Researcher: How does a nanobody grip a site where greasy and charged helical side chains sit beside a proline-rich loop? The target is a Streptomyces helix-turn-helix domain protein.

Target sequence: MPGDKYELYGRPVPPHDPNADIMSVQESAFVLKCSVSHLRRWLAQNPKLRAYSGRRLVTNRKVRETYFRMNQSAKKQLQTAA

Starting nanobody: QVQLVETGGGLVQTGGSLRLSCKASGRTSSLIAMGWFRQAPGKERDFVAKILLALGITTYADSVKGRFTISRDNASNMVYLLMNNLKPEDTAVYYCAAMLTLTDGPVSPEDVAYWGQGTQVTVSS

Computed backbone of the complex, before any changes:
Amino acid sequence: MPGDKYELYGRPVPPHDPNADIMSVQESAFVLKCSVSHLRRWLAQNPKLRAYSGRRLVTNRKVRETYFRMNQSAKKQLQTAA
Amino acid sequence: QVQLVETGGGLVQTGGSLRLSCKASGRTSSLIAMGWFRQAPGKERDFVAKILLALGITTYADSVKGRFTISRDNASNMVYLLMNNLKPEDTAVYYCAAMLTLTDGPVSPEDVAYWGQGTQVTVSS
Repeated sequence: MPGDKYELYGRPVPPHDPNADIMSVQESAFVLKCSVSHLRRWLAQNPKLRAYSGRRLVTNRKVRETYFRMNQSAKKQLQTAA
Repeated sequence: QVQLVETGGGLVQTGGSLRLSCKASGRTSSLIAMGWFRQAPGKERDFVAKILLALGITTYADSVKGRFTISRDNASNMVYLLMNNLKPEDTAVYYCAAMLTLTDGPVSPEDVAYWGQGTQVTVSS
């Protein structure tokens, strides 16, 4: 799948529309301050949260909030253990 | 830098409403979150509300939940605080604040990167 391959190897990019609800995986990774690879793995582990705009994997605000909440808890646990 | 300019303060009766606005200018691409603090006479600056600019996730102090709403317009670098059902206890100088870190929950004043000049909100009985 050409779009999936590019997204897997792409870098985070700033959102084209700063007020957008729907964002590509590269835009989502940018605003979430994570790698594209990590976000794609997380979405694969949470398939009910995956969505597409055409062939492009995208997130909406609720999905990005879910990722943020779950990943923020994991970061706090690692920082505290250090 | 970043400059923050507040507008919308004033005198209002108990139960009334005001909408505060904050315009960010300068190197705003570095900003991660914006929010509001308030300071009553003789007290320290207390957290009121925060919004993560890109994610749109909000946090409120317990004393204002259900009455205040924070929102943003990233295209114009504006953040708003809609204050409904105002009480005399809400009387304070309200400060716009900007943060450079992506965190959930309330913010201590020490973690604020930029402050506005403040705007007076007075709620009469």

Modeller: The structures and binding effects discussed here are all predicted, not measured. Numbering runs sequentially along each chain, not by an antibody scheme. Initially, the binder's CDR2 loop lies against target V31, L32, R64, E65 and F68, its CDR3 reaches target K33, F68 and R69, and its framework meets target P18 and N19.

Researcher: The first round is I32->Y, in the binder's CDR1, where isoleucine grazes target K33. Is this substitution deleterious to binding?

Modeller: Yes, it is predicted to be deleterious. No reliable pose emerges to explain why. The starting design remains the incumbent, the best so far.

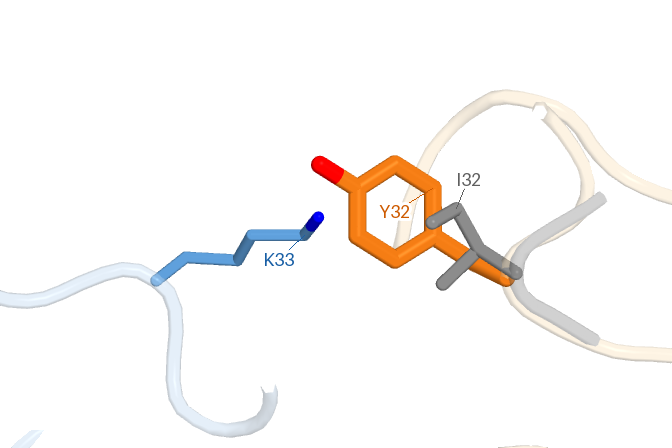
I32->Y overlaid on the earlier pose near target K33, with the old side chain gray, the new orange and target residues blue. Each close-up shows one of several predicted models, with close polar atoms joined by dashes; a bond that most other predictions lack is treated as absent in the text.

Researcher: In CDR2, A54 rests on target V31. With A54->P, would the complex be more or less stable?

Modeller: Less stable, by prediction. The binder's placement is uncertain, leaving the cause open.

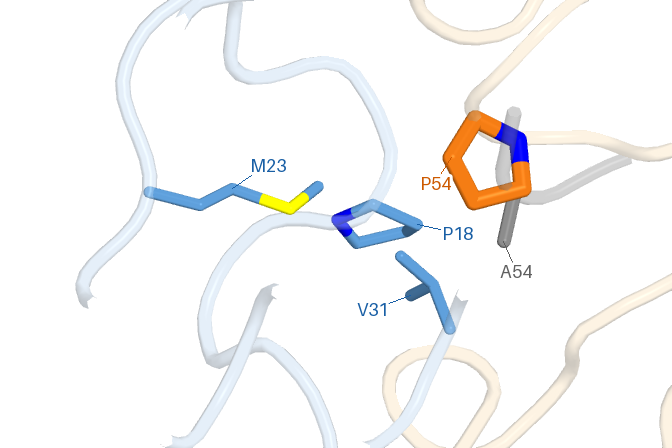
A54->P with target P18, M23 and V31.

Researcher: Now L31->V accompanies A54->P. L31 in CDR1 has no steady partner, while A54 touches target V31. Does this variant bind less well than the incumbent?

Modeller: No, it is predicted to bind better, and both substitutions carry forward. The pose shifts: P54 nestles against target P18 and V31, its backbone hydrogen-bonding to target R64, while binder V31 brushes target P18. Binder R72 replaces D73's hydrogen bond to target N19 with its own, among other rearrangements. Since proline alone hurts, valine may help it settle, but valine alone is untested.

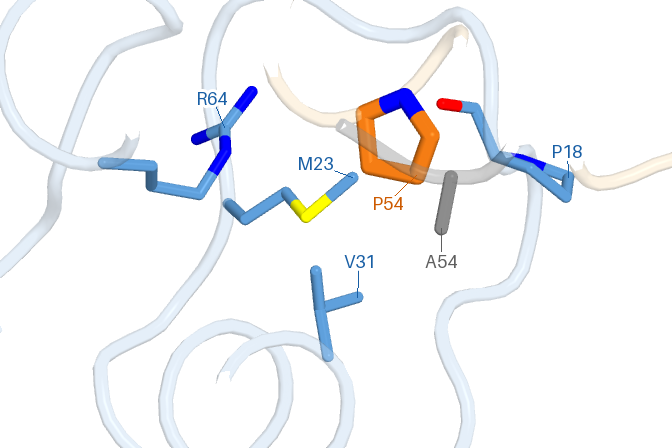
A54->P with target P18, M23, V31 and R64.

Researcher: With P54 engaging target P18, V31 and R64, is binding preserved, improved or reduced following P54->S?

Modeller: Greatly reduced in the prediction, with no dependable pose. Serine probably lacks the ring's nonpolar surface and backbone restraint.

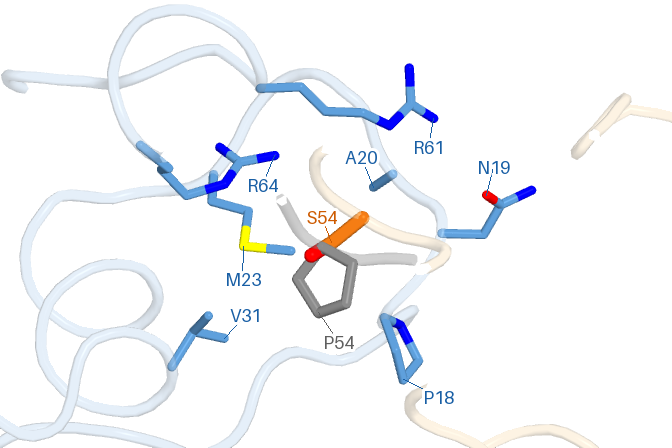
P54->S overlaid on the earlier pose near target P18, V31 and R64.

Researcher: Binder I32 now lies against target P18. Which way does binding move with I32->Y in this background?

Modeller: Upward: predicted binding improves, and tyrosine joins the incumbent. Its ring spans target P15, P18 and F30, although binder D73 loses a backbone hydrogen bond to target N19. Aromatic rings suit proline and phenylalanine surfaces, and the shifted pose apparently brings these within reach.

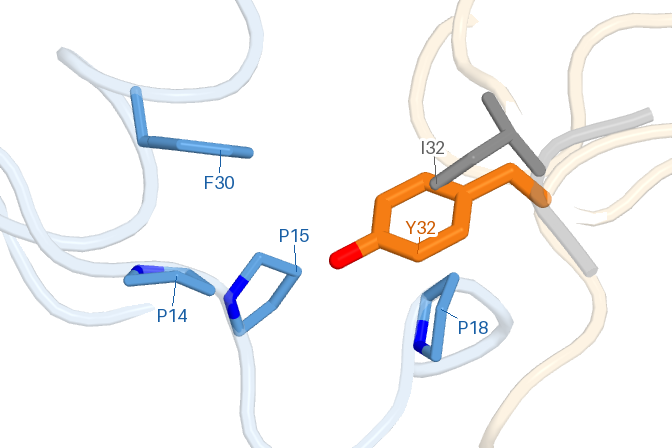
I32->Y with target P14, P15, P18 and F30.

Researcher: Can I order Y32->R, replacing that ring on target P15, P18 and F30, without worrying about losing binding?

Modeller: No, binding is expected to drop sharply. The pose is unresolved, but a flexible, charged side chain plausibly suits this nonpolar patch poorly.

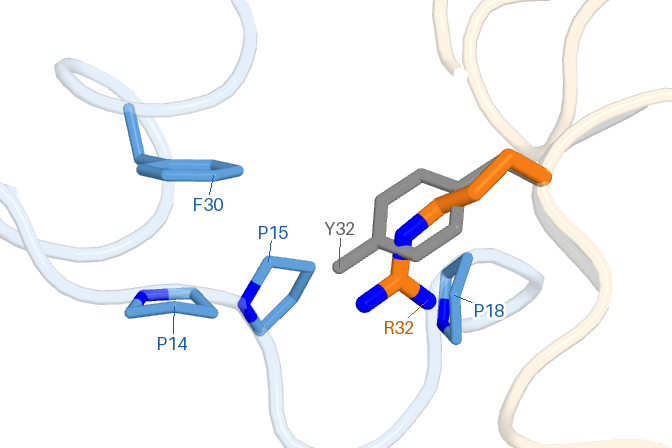
Y32->R overlaid on the earlier pose near target P15, P18 and F30.

Researcher: D104 in CDR3, originally salt-bridged to target R69, now only skims target F68. Is D104->V deleterious?

Modeller: No, it is predicted to be advantageous, and it is kept. V104 packs against target F68, and binder L102 gains target L78. With the salt bridge already gone, trading a carboxylate for a hydrophobic group likely suits the neighbouring ring.

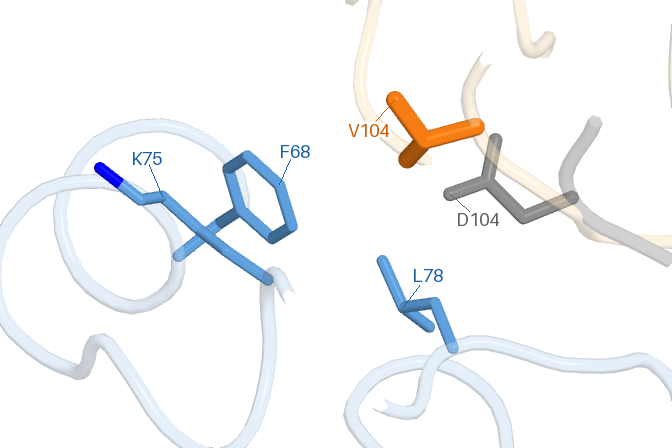
D104->V with target F68, K75 and L78.

Researcher: If P54->E replaced the proline against target P18, V31 and R64, would the complex be more or less stable?

Modeller: Far less stable, as computed, and without a credible pose. Despite nearby target arginines, burying a charge against nonpolar residues is probably costly.

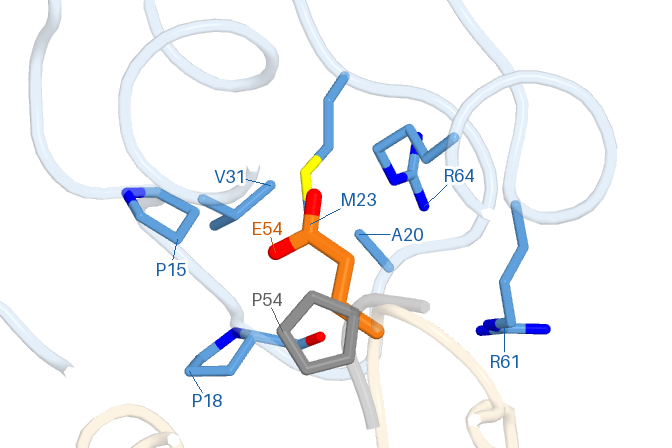
P54->E overlaid on the earlier pose near target P18, V31, R61 and R64.

Researcher: T103 in CDR3 makes glancing contact with target L78. Does T103->V bind less well than the incumbent?

Modeller: Yes, much less well in the prediction, with no settled placement. That faint contact cannot explain it. Valine is similar in shape, so the threonine hydroxyl may support the loop.

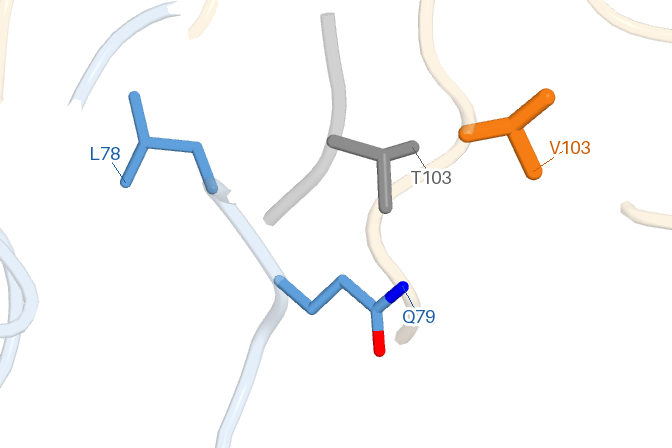
T103->V overlaid on the earlier pose near target L78 and Q79.

Researcher: L102 in CDR3 sits against target V31 and L78. Is binding preserved, improved or reduced following L102->M?

Modeller: Preserved, as modelled, so the incumbent keeps leucine. Methionine retains both contacts and adds a backbone hydrogen bond to target K33. It seems to fill the same hydrophobic role.

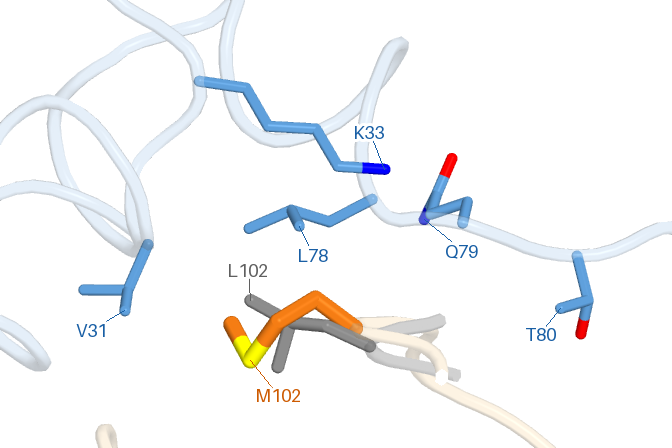
L102->M with target V31, K33 and L78.

Researcher: This round pairs T103->V with P106->R in CDR3. T103 grazes target L78, and P106 has no lasting target contact. Which way does binding go?

Modeller: Steeply downward, by prediction, with no trustworthy pose. T103->V is already damaging alone; arginine offers no rescue, and its own effect is unknown.

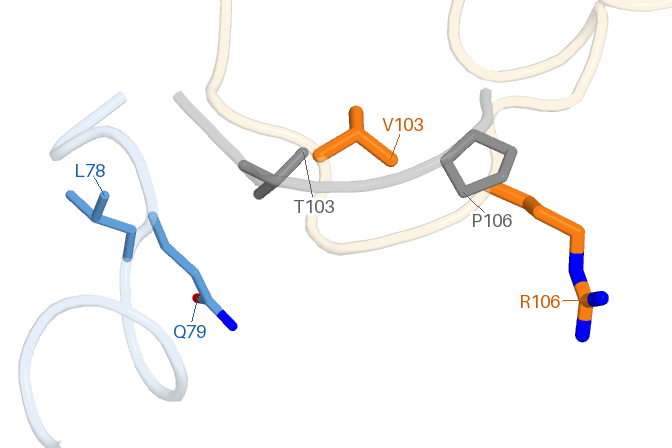
T103->V and P106->R overlaid on the earlier pose near target L78 and Q79.

Researcher: L53 in CDR2 touches target N19, and its backbone hydrogen-bonds to target R61. Can I order L53->I without risking binding?

Modeller: No, binding is expected to drop. Isoleucine keeps those contacts and adds target P18. Despite gains elsewhere too, binder L55 loses target F68, and binder R72 stops packing against target R61. Branching nearer the backbone may nudge CDR2 out of position.

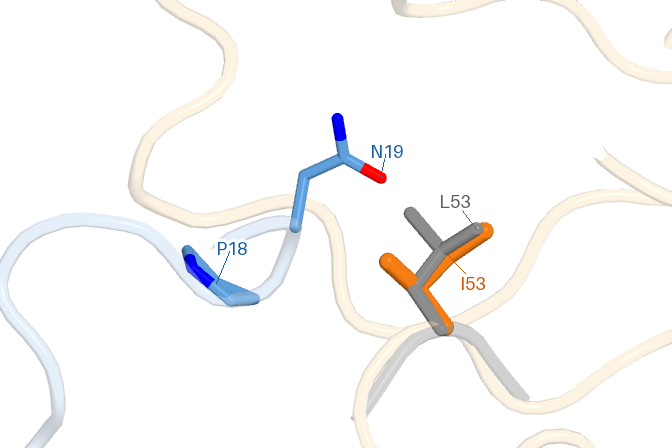
L53->I with target P18 and N19.

Researcher: Is P54->L deleterious, where proline meets target P18, V31 and R64?

Modeller: Yes, severely so in the prediction, and no convincing pose appears. Hydrophobicity alone seems insufficient; proline's compactness or rigidity probably matters.

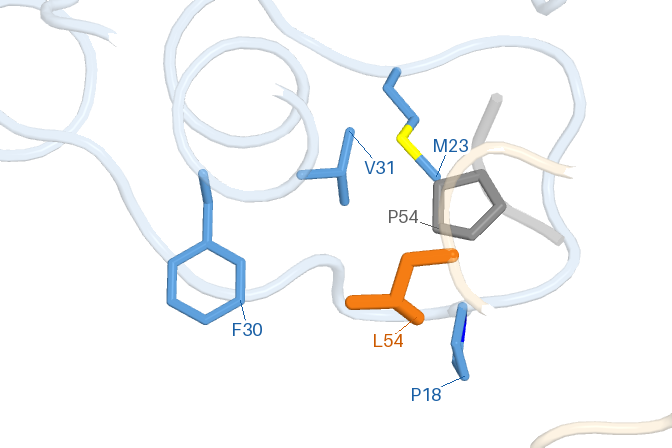
P54->L with target P18, M23, F30 and V31.

Researcher: Would P54->Y, at that same contact with target P18, V31 and R64, make the complex more or less stable?

Modeller: Much less stable, as modelled, with the arrangement uncertain. Tyrosine may be too bulky here, and it too releases the backbone restraint.

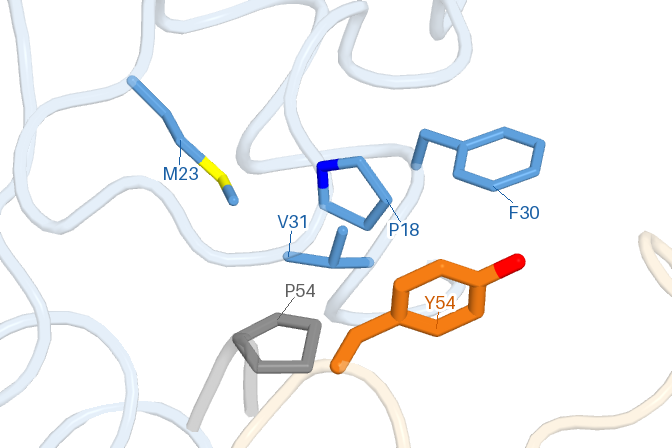
P54->Y with target P18, M23, F30 and V31.

Researcher: Take I57->F with T101->L. I57 in CDR2 leans on target F68, while T101 in CDR3 lacks a regular partner. Does the pair bind less well than the incumbent?

Modeller: Yes, predicted binding is weaker. F57 contacts target F68 and R69, L101 finds no steady partner, and binder L55 loses target L32. The larger ring might displace L55, but neither substitution can be blamed separately.

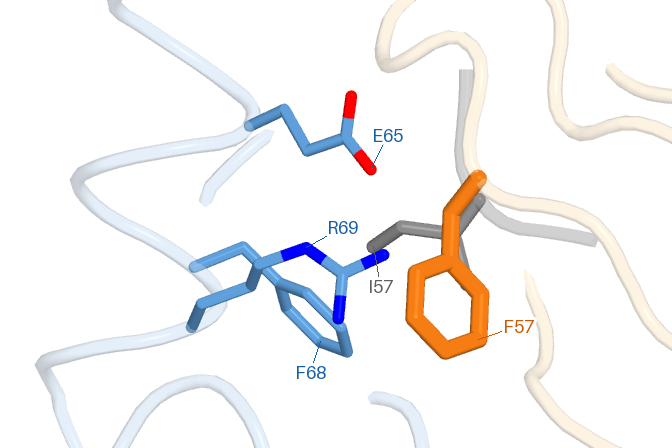
I57->F with target E65, F68 and R69.

Researcher: Is binding preserved, improved or reduced following T101->P alone, where threonine makes no consistent target contact?

Modeller: Heavily reduced, by computation, with no clear pose. Contacts do not account for this; proline may distort CDR3.

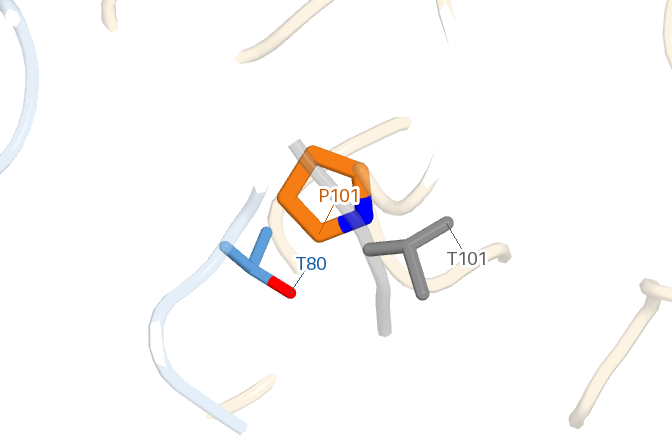
T101->P overlaid on the earlier pose near target T80.

Researcher: G56 in CDR2 just brushes target R61. In which direction does G56->R move binding?

Modeller: Downward: predicted binding deteriorates greatly. R56 lies against target R61, and binder N77 gains a hydrogen bond to target N19, but binder L55 loses target L32. Charge repulsion or the loss of glycine's backbone freedom could be responsible.

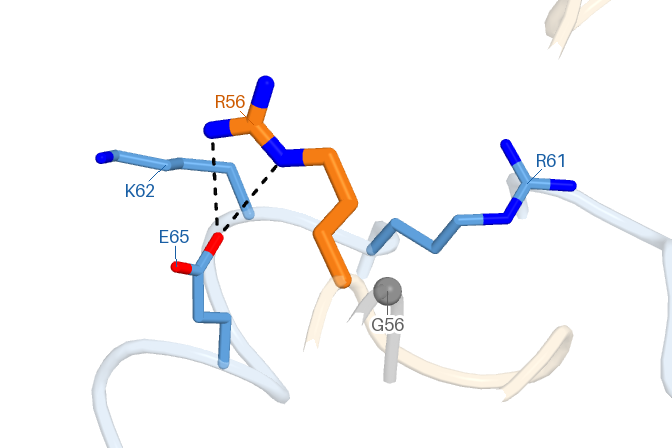
G56->R with target R61, K62 and E65.

Researcher: Can I safely order L53->G with G56->K? L53 contacts target N19 and R61, and G56 grazes that same arginine.

Modeller: No, expected binding falls a long way, and the pose is indeterminate. Lost leucine packing and added positive charge near target R61 are both plausible causes, inseparable here.

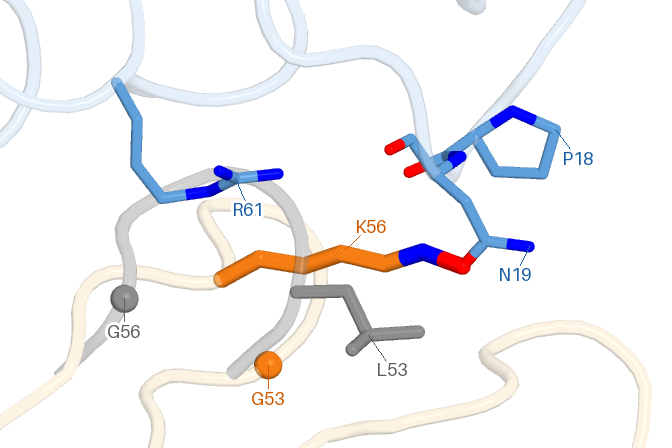
L53->G and G56->K with target P18, N19 and R61.

Researcher: Is L102->R deleterious, where leucine rests on target V31 and L78?

Modeller: Yes, it is predicted to be strongly deleterious, with no reliable placement. Since methionine is tolerated, the likely problem is charge at a hydrophobic contact.

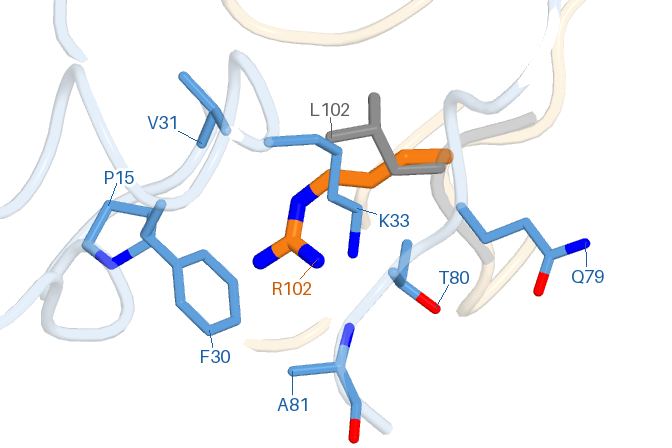
L102->R overlaid on the earlier pose near target F30, V31 and K33.

Researcher: Which design comes out best overall?

Modeller: The incumbent carrying L31->V, I32->Y, A54->P and D104->V. It has a confidently modelled interface and is predicted to bind far better than the starting nanobody.

Its sequence: QVQLVETGGGLVQTGGSLRLSCKASGRTSSVYAMGWFRQAPGKERDFVAKILLPLGITTYADSVKGRFTISRDNASNMVYLLMNNLKPEDTAVYYCAAMLTLTVGPVSPEDVAYWGQGTQVTVSS

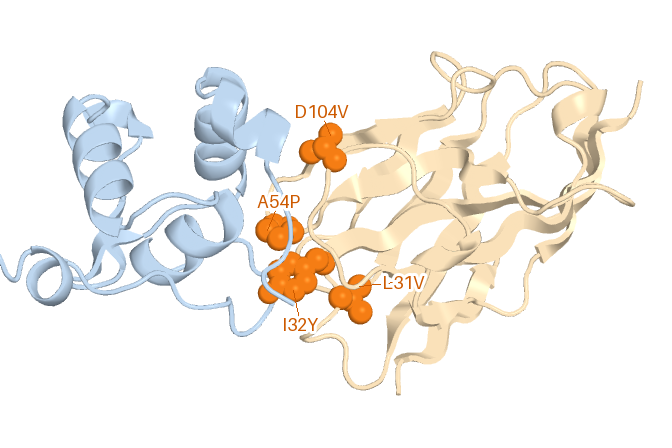
The whole final complex, with the target pale blue, the binder pale orange and side chains that differ from the start as orange spheres.

Researcher: What does this target want from a binder?

Modeller: The predictions favor closely fitted nonpolar contacts from all three loops. In CDR1, that means aromatic Y32 over target P15, P18 and F30, which helps only once binder V31 and P54 are present. In CDR2, they favor compact, rigid P54 against target P18 and V31, with aliphatic L55 on target L32, R64 and F68, and I57 also on F68. In CDR3, they favor hydrophobic V104 on target F68, and leucine or methionine at 102 against target V31 and L78. Hydrogen bonds border this packing, running from the CDR2 backbone to target R61 and R64, and from framework R72, N74 and S76 to target N19 or R61.

They disfavor the charged replacements tried at binder positions 32, 54, 56 and 102, as well as serine or bulky residues at 54. They also favor keeping L53, G56, T101 and T103: even a conservative substitution, or one at a residue that hardly meets the target, can cost predicted binding.